# Minibinder mutations against a Clostridial MmcQ/YjbR family protein

The target is an MmcQ/YjbR family DNA-binding protein from Clostridia.

Target sequence: MTVDEIKKYCIDKPMTTEEYPFGDIPICYKLNGKIFAQLYPKSDRYMITLKCSPQEGEFYRTAFPSIVVRGYHCPPVQQPYWNTVYLDNFPDNELKVMIDMAYDLVFKSFSKKVQEKLLKTIGNI

Starting binder: ENYLPPEEKKQFIEDTANYLVKKYGMPYEDAKYTAQMVYEVSGGDPGKAEEVADYVYENQYKPYLGQ

Backbone model:
């Protein structure tokens, strides 16, 4: 996927915001104030950091050694819950699955009441 | 990344990690990783270090402590 295709795929997730908290990199994609994706779009560091479960994270790191790694500069306490994907020649379908799962994990991290509010808002859009 | 000469980079990271430990009580090992992120995203600018450190703590560390 190109940078523009990845940006579009992330922002098209319901109620997602795109933010540049530091002016340049990373580009942060949030749902209801929580980050699910951090994009580094520059060719010298073309990668995305994605929220994951420990089980998903281990699966992709094993399936794509040296391409899917533990989250970029993540402290040890967070490392099981974030993967960094080097995007050069990474399969489009696998990337879309990983982005979808990241979004869903952040959605599910909210209380049931908040999830119901978010679903109601999405239904009205 | 190499925004600063090696000795200045080391000092930036130590100062930022110490700030995070002092202000937020972060474990030093976690603060060192976080300070490396601050260095990367601030472009090694000492004038931005505390603002960027506060943002990284509040948006990338604190919300996920219950993971």
């Amino acid at each position: 996927m190109t940078v523009d295709e990845i940006k579009k795929y992330c922002i098209d997730k319901p109620m997602t915001t795109e933010e540049y908290p530091f002016g340049d990199i990373p580009i942060c994609y949030k749902l209801n104030g929580k980050i699910f994706a951090q994009l580094y779009p520059k060719s010298d560091r073309y990668m995305i950091t994605l929220k994951c479960s420990p089980q998903e994270g281990e699966f992709y790191r094993t399936a794509f050694p040296s391409i899917v790694v533990r989250g970029y500069h993540c402290p040890p306490v967070q490392q099981p819950y974030w993967n960094t994907v080097y995007l050069d020649n990474f399969p489009d379908n696998e990337l879309k699955v990983m982005i979808d799962m990241a979004y869903d994990l952040v959605f599910k991290s909210f209380s049931k009441k908040v999830q119901e509010k978010l679903l109601k808002t999405i239904g009205n859009i | 990344e190499n925004y600063l000469p090696p000795e200045e980079k080391k000092q930036f990271i130590e100062d930022t990690a110490n700030y995070l430990v002092k202000k937020y009580g972060m474990p030093y090992e976690d603060a060192k990783y976080t300070a490396q992120m601050v260095y990367e995203v601030s472009g090694g600018d000492p004038g931005k270090a505390e603002e960027v450190a506060d943002y990284v703590y509040e948006n990338q560390y604190k919300p996920y402590l219950g993971q």

All structures and binding effects here are computed, not measured.

## Y61M

The Y61M change is predicted to hurt binding. Binder Y61, in helix 3, lies against target P75 and V77 and makes a backbone hydrogen bond to Q78. With methionine, the binder has no reliable placement, so we cannot inspect new contacts. Perhaps a flexible chain cannot replace a flat ring against proline. The starting sequence remains the working design.

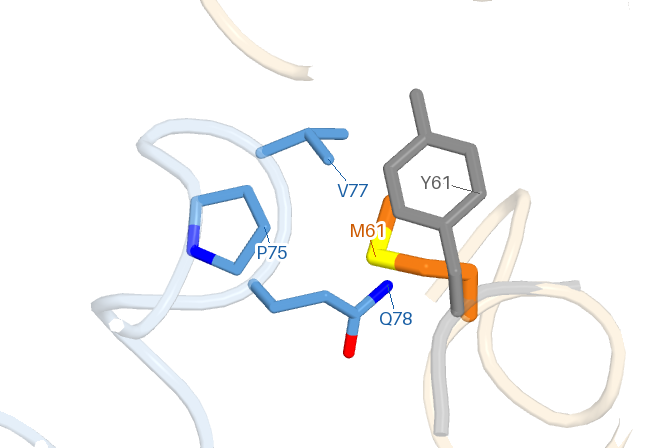
Y61M beside target P75, V77 and Q78, with the old side chain gray, the new one orange and target residues blue. In every panel, a dashed line is a polar contact in that particular model; only those that persist from model to model count as bonds in the text.

## Y61M and Y64F

Relative to the working design, Y61M with Y64F is expected to bind worse. Binder Y64, in the C-terminal loop, touches target K51 and W82 and hydrogen-bonds to the I35 backbone. Phenylalanine keeps the ring but lacks the hydroxyl. The complex is again uncertain, so we learn only that Y64F does not rescue Y61M. Neither is kept.

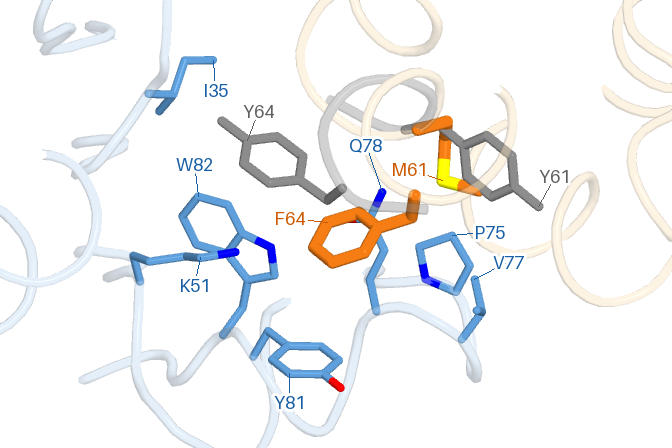
Y61M and Y64F with target I35, K51, P75, V77 and W82.

## Y61W

The Y61W variant's predicted engagement with the target fades. Tryptophan could offer target P75 and V77 an aromatic face, yet no convincing binding arrangement emerges. Taken with methionine, this suggests that the site suits tyrosine's particular shape. Binder Y61 stays.

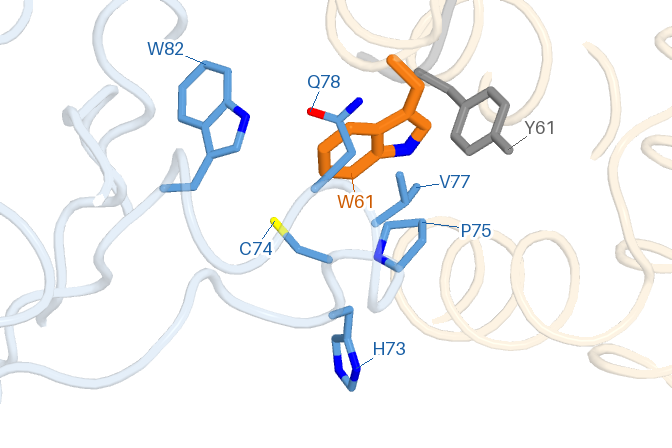
Y61W with target H73, C74, P75, V77, Q78 and W82.

## M37R and V52A

Together, M37R and V52A are predicted to hurt binding. Binder M37, in helix 2, rests against target Y72 and H73, while binder V52, in helix 3, meets target F22. One mutation brings charge to an aromatic surface and the other shrinks a hydrophobic side chain. Either could be costly, but the structure is too uncertain to tell, and both are dropped.

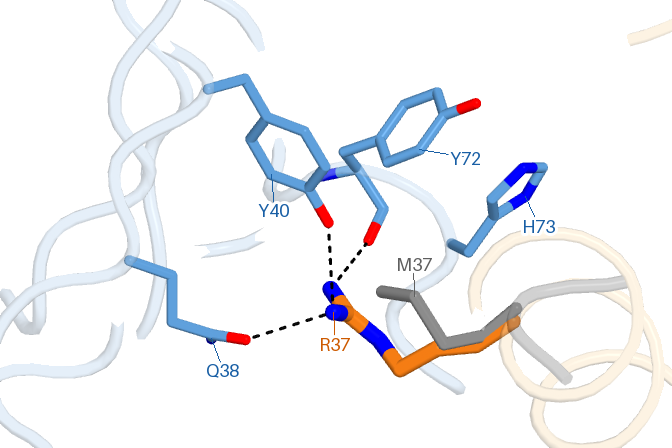
M37R with target Q38, Y40, Y72 and H73.

## M37T, V41F and Y61S

Compared with the working design, the combination of M37T, V41F and Y61S is expected to bind worse. Threonine shortens the side chain facing target Y72 and H73, phenylalanine enlarges a helix 2 contact with target F22, and serine removes the ring beside target P75. Without a dependable complex, the loss cannot be apportioned. None carries forward.

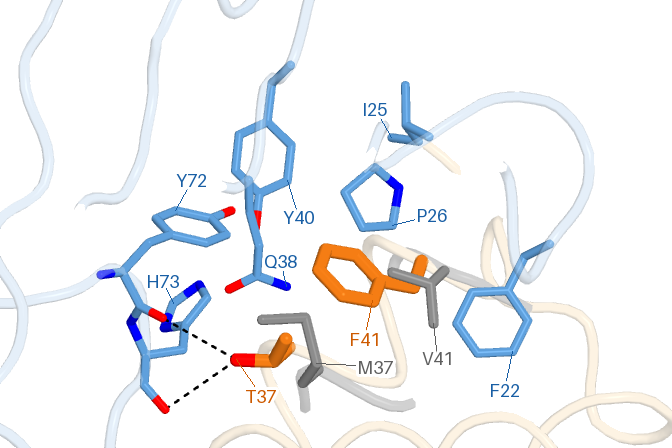
V41F and M37T with target F22, I25, P26, Y72 and H73.

## Y33S

The Y33S variant's modelled engagement remains about steady. Binder Y33, in helix 2, spans target C74, P75 and P76. Serine retains P75, and binder D30 gains contact with target V77. The ring appears dispensable despite the surface it covers, but with no clear gain, the working design keeps Y33.

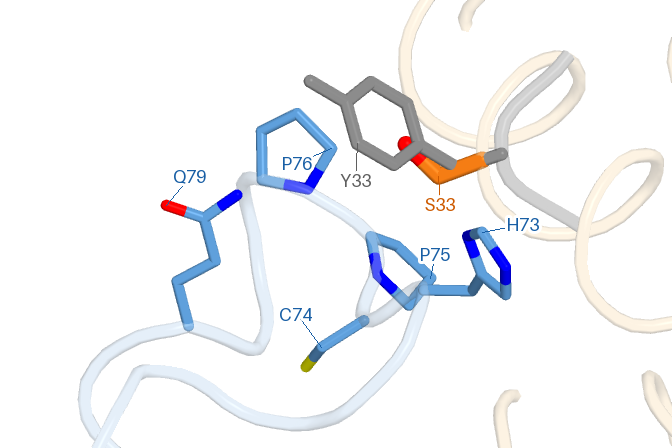
Y33S with target H73, C74, P75, P76 and Q79.

## V52Y

The V52Y change is predicted to help binding greatly. Both side chains reach from helix 3 to target F22, but tyrosine offers a broad aromatic surface, which plausibly fits that ring better. Binder V56 also joins in at target F22 and binder Q60 meets target I35, although binder M37 loses target Y72. This becomes the working design.

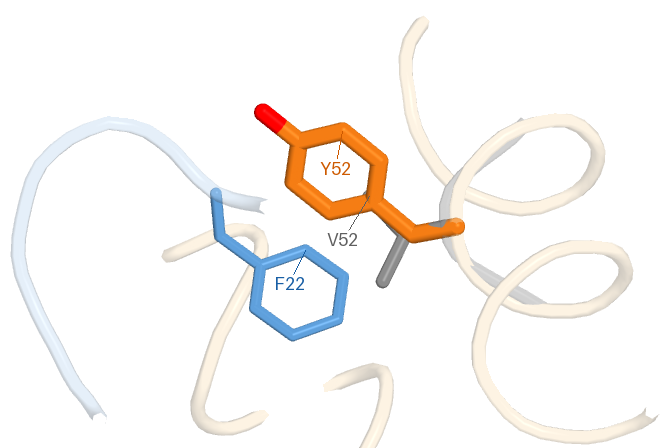
V52Y with target F22.

## M37F and G43K

Relative to the working design, M37F with G43K is expected to bind better. Where binder M37 touches only target H73, phenylalanine reaches F22, P26, Y72 and H73, bridging two target loops. Binder G43, in a loop, has no stable partner, whereas lysine forms a salt bridge with target D24, albeit near the positive charge of target K42. Ring packing and charge pairing could each contribute, and both mutations carry forward.

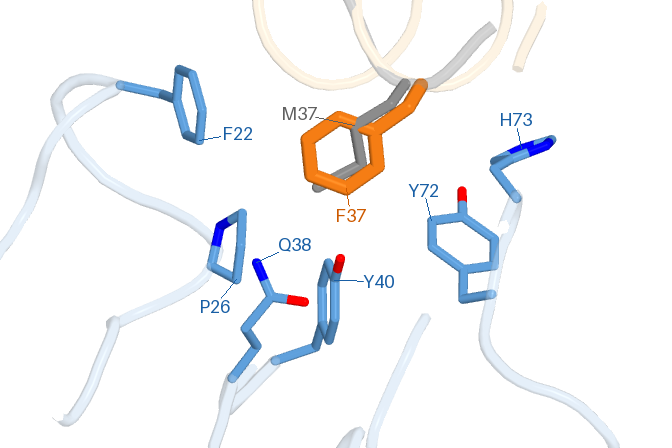
M37F with target F22, P26, Y72 and H73.

## T16A, Y33G and V41I

With T16A, Y33G and V41I, predicted engagement fades sharply. Binder position 16, in helix 1, has no lasting target contact before or after, and I41 meets target F22 as valine does. Glycine at 33 only grazes target P75 and P76, where tyrosine covers H73 through P76. Binder Q36 and F37 also lose packing against target H73 and P26, respectively.

Since serine is tolerated at 33, glycine's tendency to destabilize helices is a likelier explanation than the missing ring, though the other mutations may contribute. All are discarded.

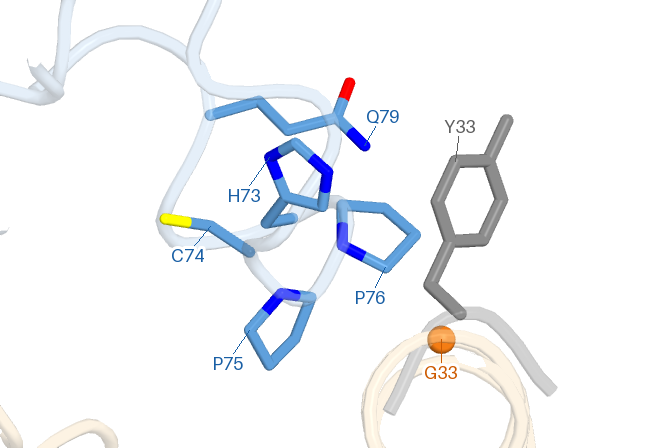
Y33G with target H73, C74, P75, P76 and Q79.

## F37N and E40N

The F37N and E40N pair is predicted to hurt binding badly. Binder N37 keeps target H73 but gives up F22, P26 and Y72. A turn along helix 2, the salt bridge from binder E40 to target R45 becomes a hydrogen bond. Both nonpolar coverage and charge attraction diminish, and either may explain the drop. The working design is unchanged.

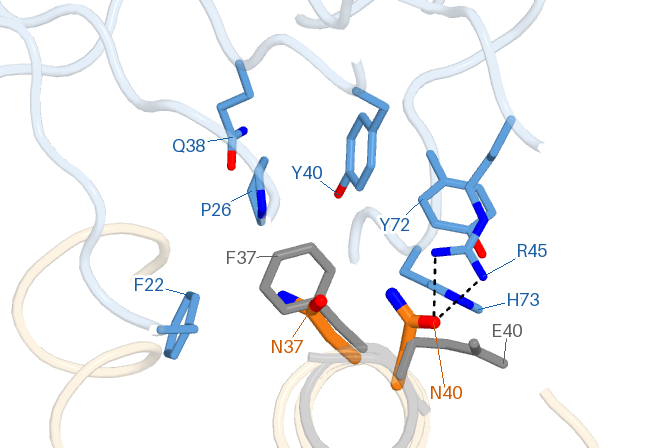
F37N and E40N with target F22, P26, R45, Y72 and H73.

## E1D and L65N

Against the working design, E1D with L65N is expected to bind worse. The binder's N-terminal E1 sits near the like charge of target D44, whereas aspartate makes a salt bridge with target R45. In the C-terminal loop, binder L65 brushes target Q78, and asparagine finds no steady partner. These contacts do not explain the decline. Neither mutation is kept.

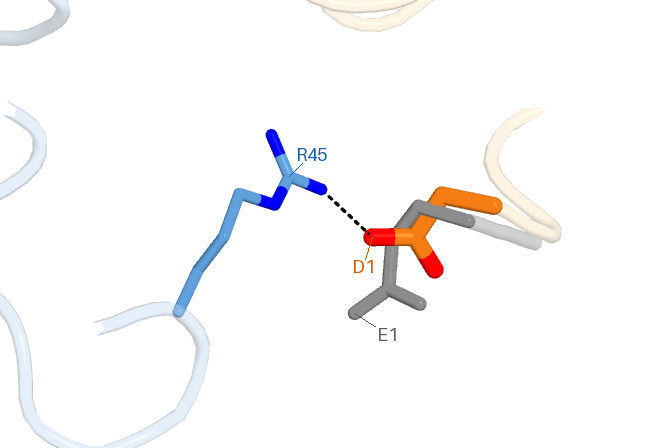
E1D with target R45.

## E29D, F37I and Y52F

Modelled engagement falls steeply with E29D, F37I and Y52F. Shortening binder E29, in helix 2, loses target P76. Binder F52 still meets target F22, but binder I37 holds only target H73. The retreat resembles that of asparagine, suggesting that position 37 needs reach and shape as well as hydrophobicity, although its effect is not isolated. The working design stands.

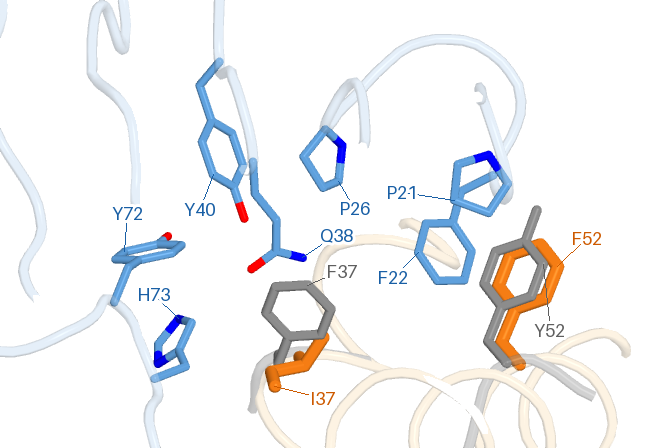
F37I and Y52F with target P21, F22, P26, Y72 and H73.

## E1D and F37H

Combining E1D and F37H is predicted to hurt binding severely. Binder D1 only skims target R45 this time. Histidine at 37 retains target H73 but loses F22, P26 and Y72, so a smaller, more polar ring seems a poor substitute for phenylalanine. E1D may share the blame, and both are dropped.

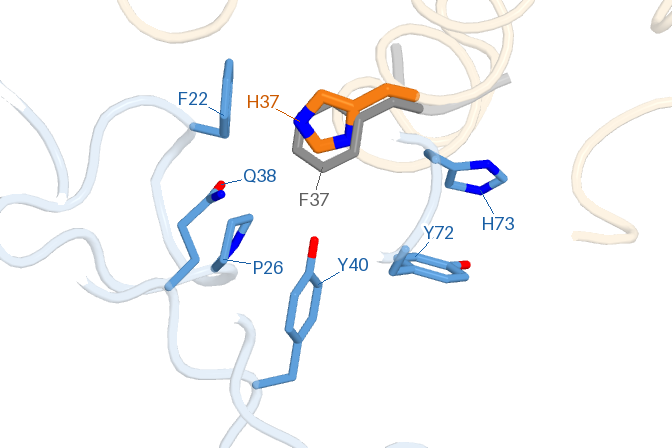
F37H with target F22, P26, Y72 and H73.

## Q36E and Y64W

Relative to the working design, Q36E with Y64W is expected to bind better. In helix 2, binder E36 stays against target H73 without glutamine's hydrogen bond. Binder W64 gives up hydrogen bonds to target I35 and Q78, keeps K51 and W82, and adds K34, V106 and S109. Elsewhere, binder Y3 gains a hydrogen bond to target R45.

The larger ring's wider packing may outweigh the lost hydrogen bonds, but we cannot credit it separately. Both mutations enter the working design.

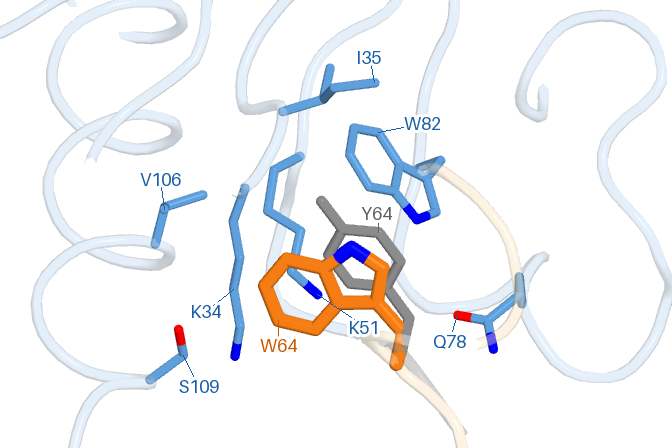
Y64W with target K34, I35, K51, W82, V106 and S109.

## Y3D

The Y3D variant's predicted engagement fades dramatically. Binder Y3, in the N-terminal loop, hydrogen-bonds to target R45. Aspartate makes no stable contact despite its complementary charge, perhaps because it is too short. Helix 2 is affected too: binder E36 loses target H73 and binder F37 loses target Y72, which instead hydrogen-bonds to binder E40. Tyrosine may therefore help seat the wider interface, and it stays.

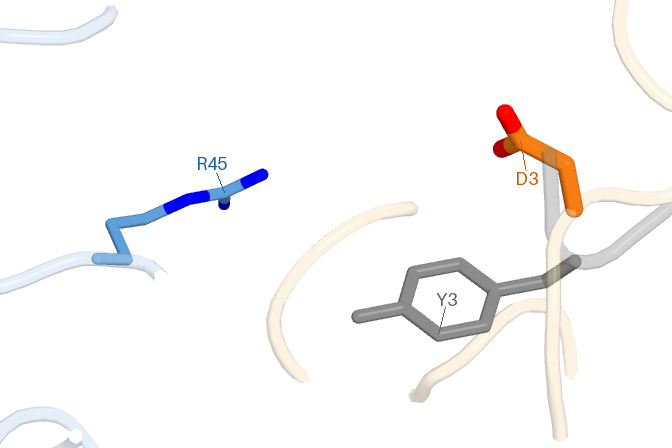
Y3D with target R45.

## E1Q, Y33A and Y55W

Together, E1Q, Y33A and Y55W are predicted to help binding. Glutamine at the N-terminus sheds both the repulsion from target D44 and the salt bridge with R45. Alanine at 33 only lightly touches target H73 through P76, but generally favors a helix, and nearby binder D30 gains a hydrogen bond to the target V77 backbone.

In helix 3, binder W55 keeps target P21 and F22 and trades a hydrogen bond with K30 for packing against I35. Binder Q60 loses its own contact with that isoleucine, and binder Y52 loses a hydrogen bond to the target F22 backbone. Broader hydrophobic coverage by tryptophan is a plausible benefit, though the contributions cannot be separated. All three are kept.

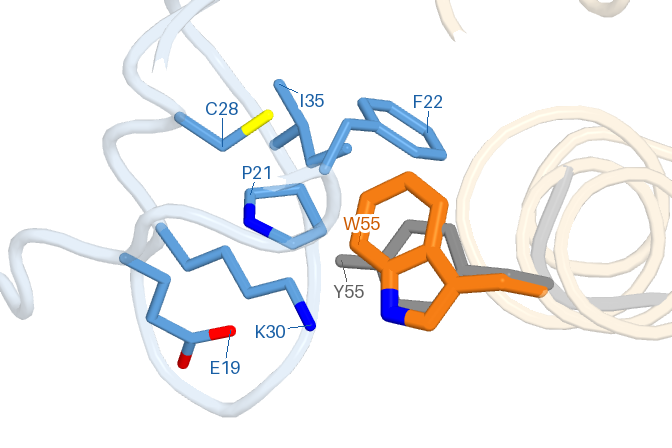
Y55W with target P21, F22, C28, K30 and I35.

## E1Q, Y33A, Q36E, M37F, G43K, V52Y, Y55W and Y64W together

These mutations give the best design of the series, which has a confidently modelled interface and is predicted to bind far better than the start.

Final binder: QNYLPPEEKKQFIEDTANYLVKKYGMPYEDAKATAEFVYEVSKGDPGKAEEYADWVYENQYKPWLGQ

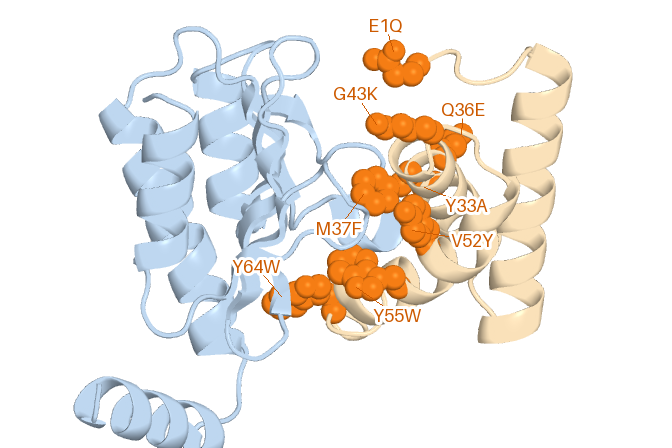
The whole final complex, with the target pale blue, the binder pale orange and side chains that differ from the start as orange spheres.

## What this target wants from a binder

The predictions favor a hydrophobic cluster around target F22, built from binder F37, Y52 and W55 and flanked by V41 and V56. Tyrosine at 52 has the clearest individual support. At 37, only phenylalanine among the residues tried spans target F22, P26, Y72 and H73. Toward the binder's C-terminus, the favored designs keep Y61 against target P75 and V77 and spread W64 across target K34, K51, W82, V106 and S109.

Around these rings, they pair binder E40 with target R45 and binder K43 with target D24, and retain tyrosine at binder position 3. Position 33 can be as small as alanine or serine.

The predictions argue against methionine or tryptophan at binder position 61 and aspartate at 3. On the less direct evidence of combined mutations, they also disfavor glycine at 33 and polar, charged or β-branched side chains at 37.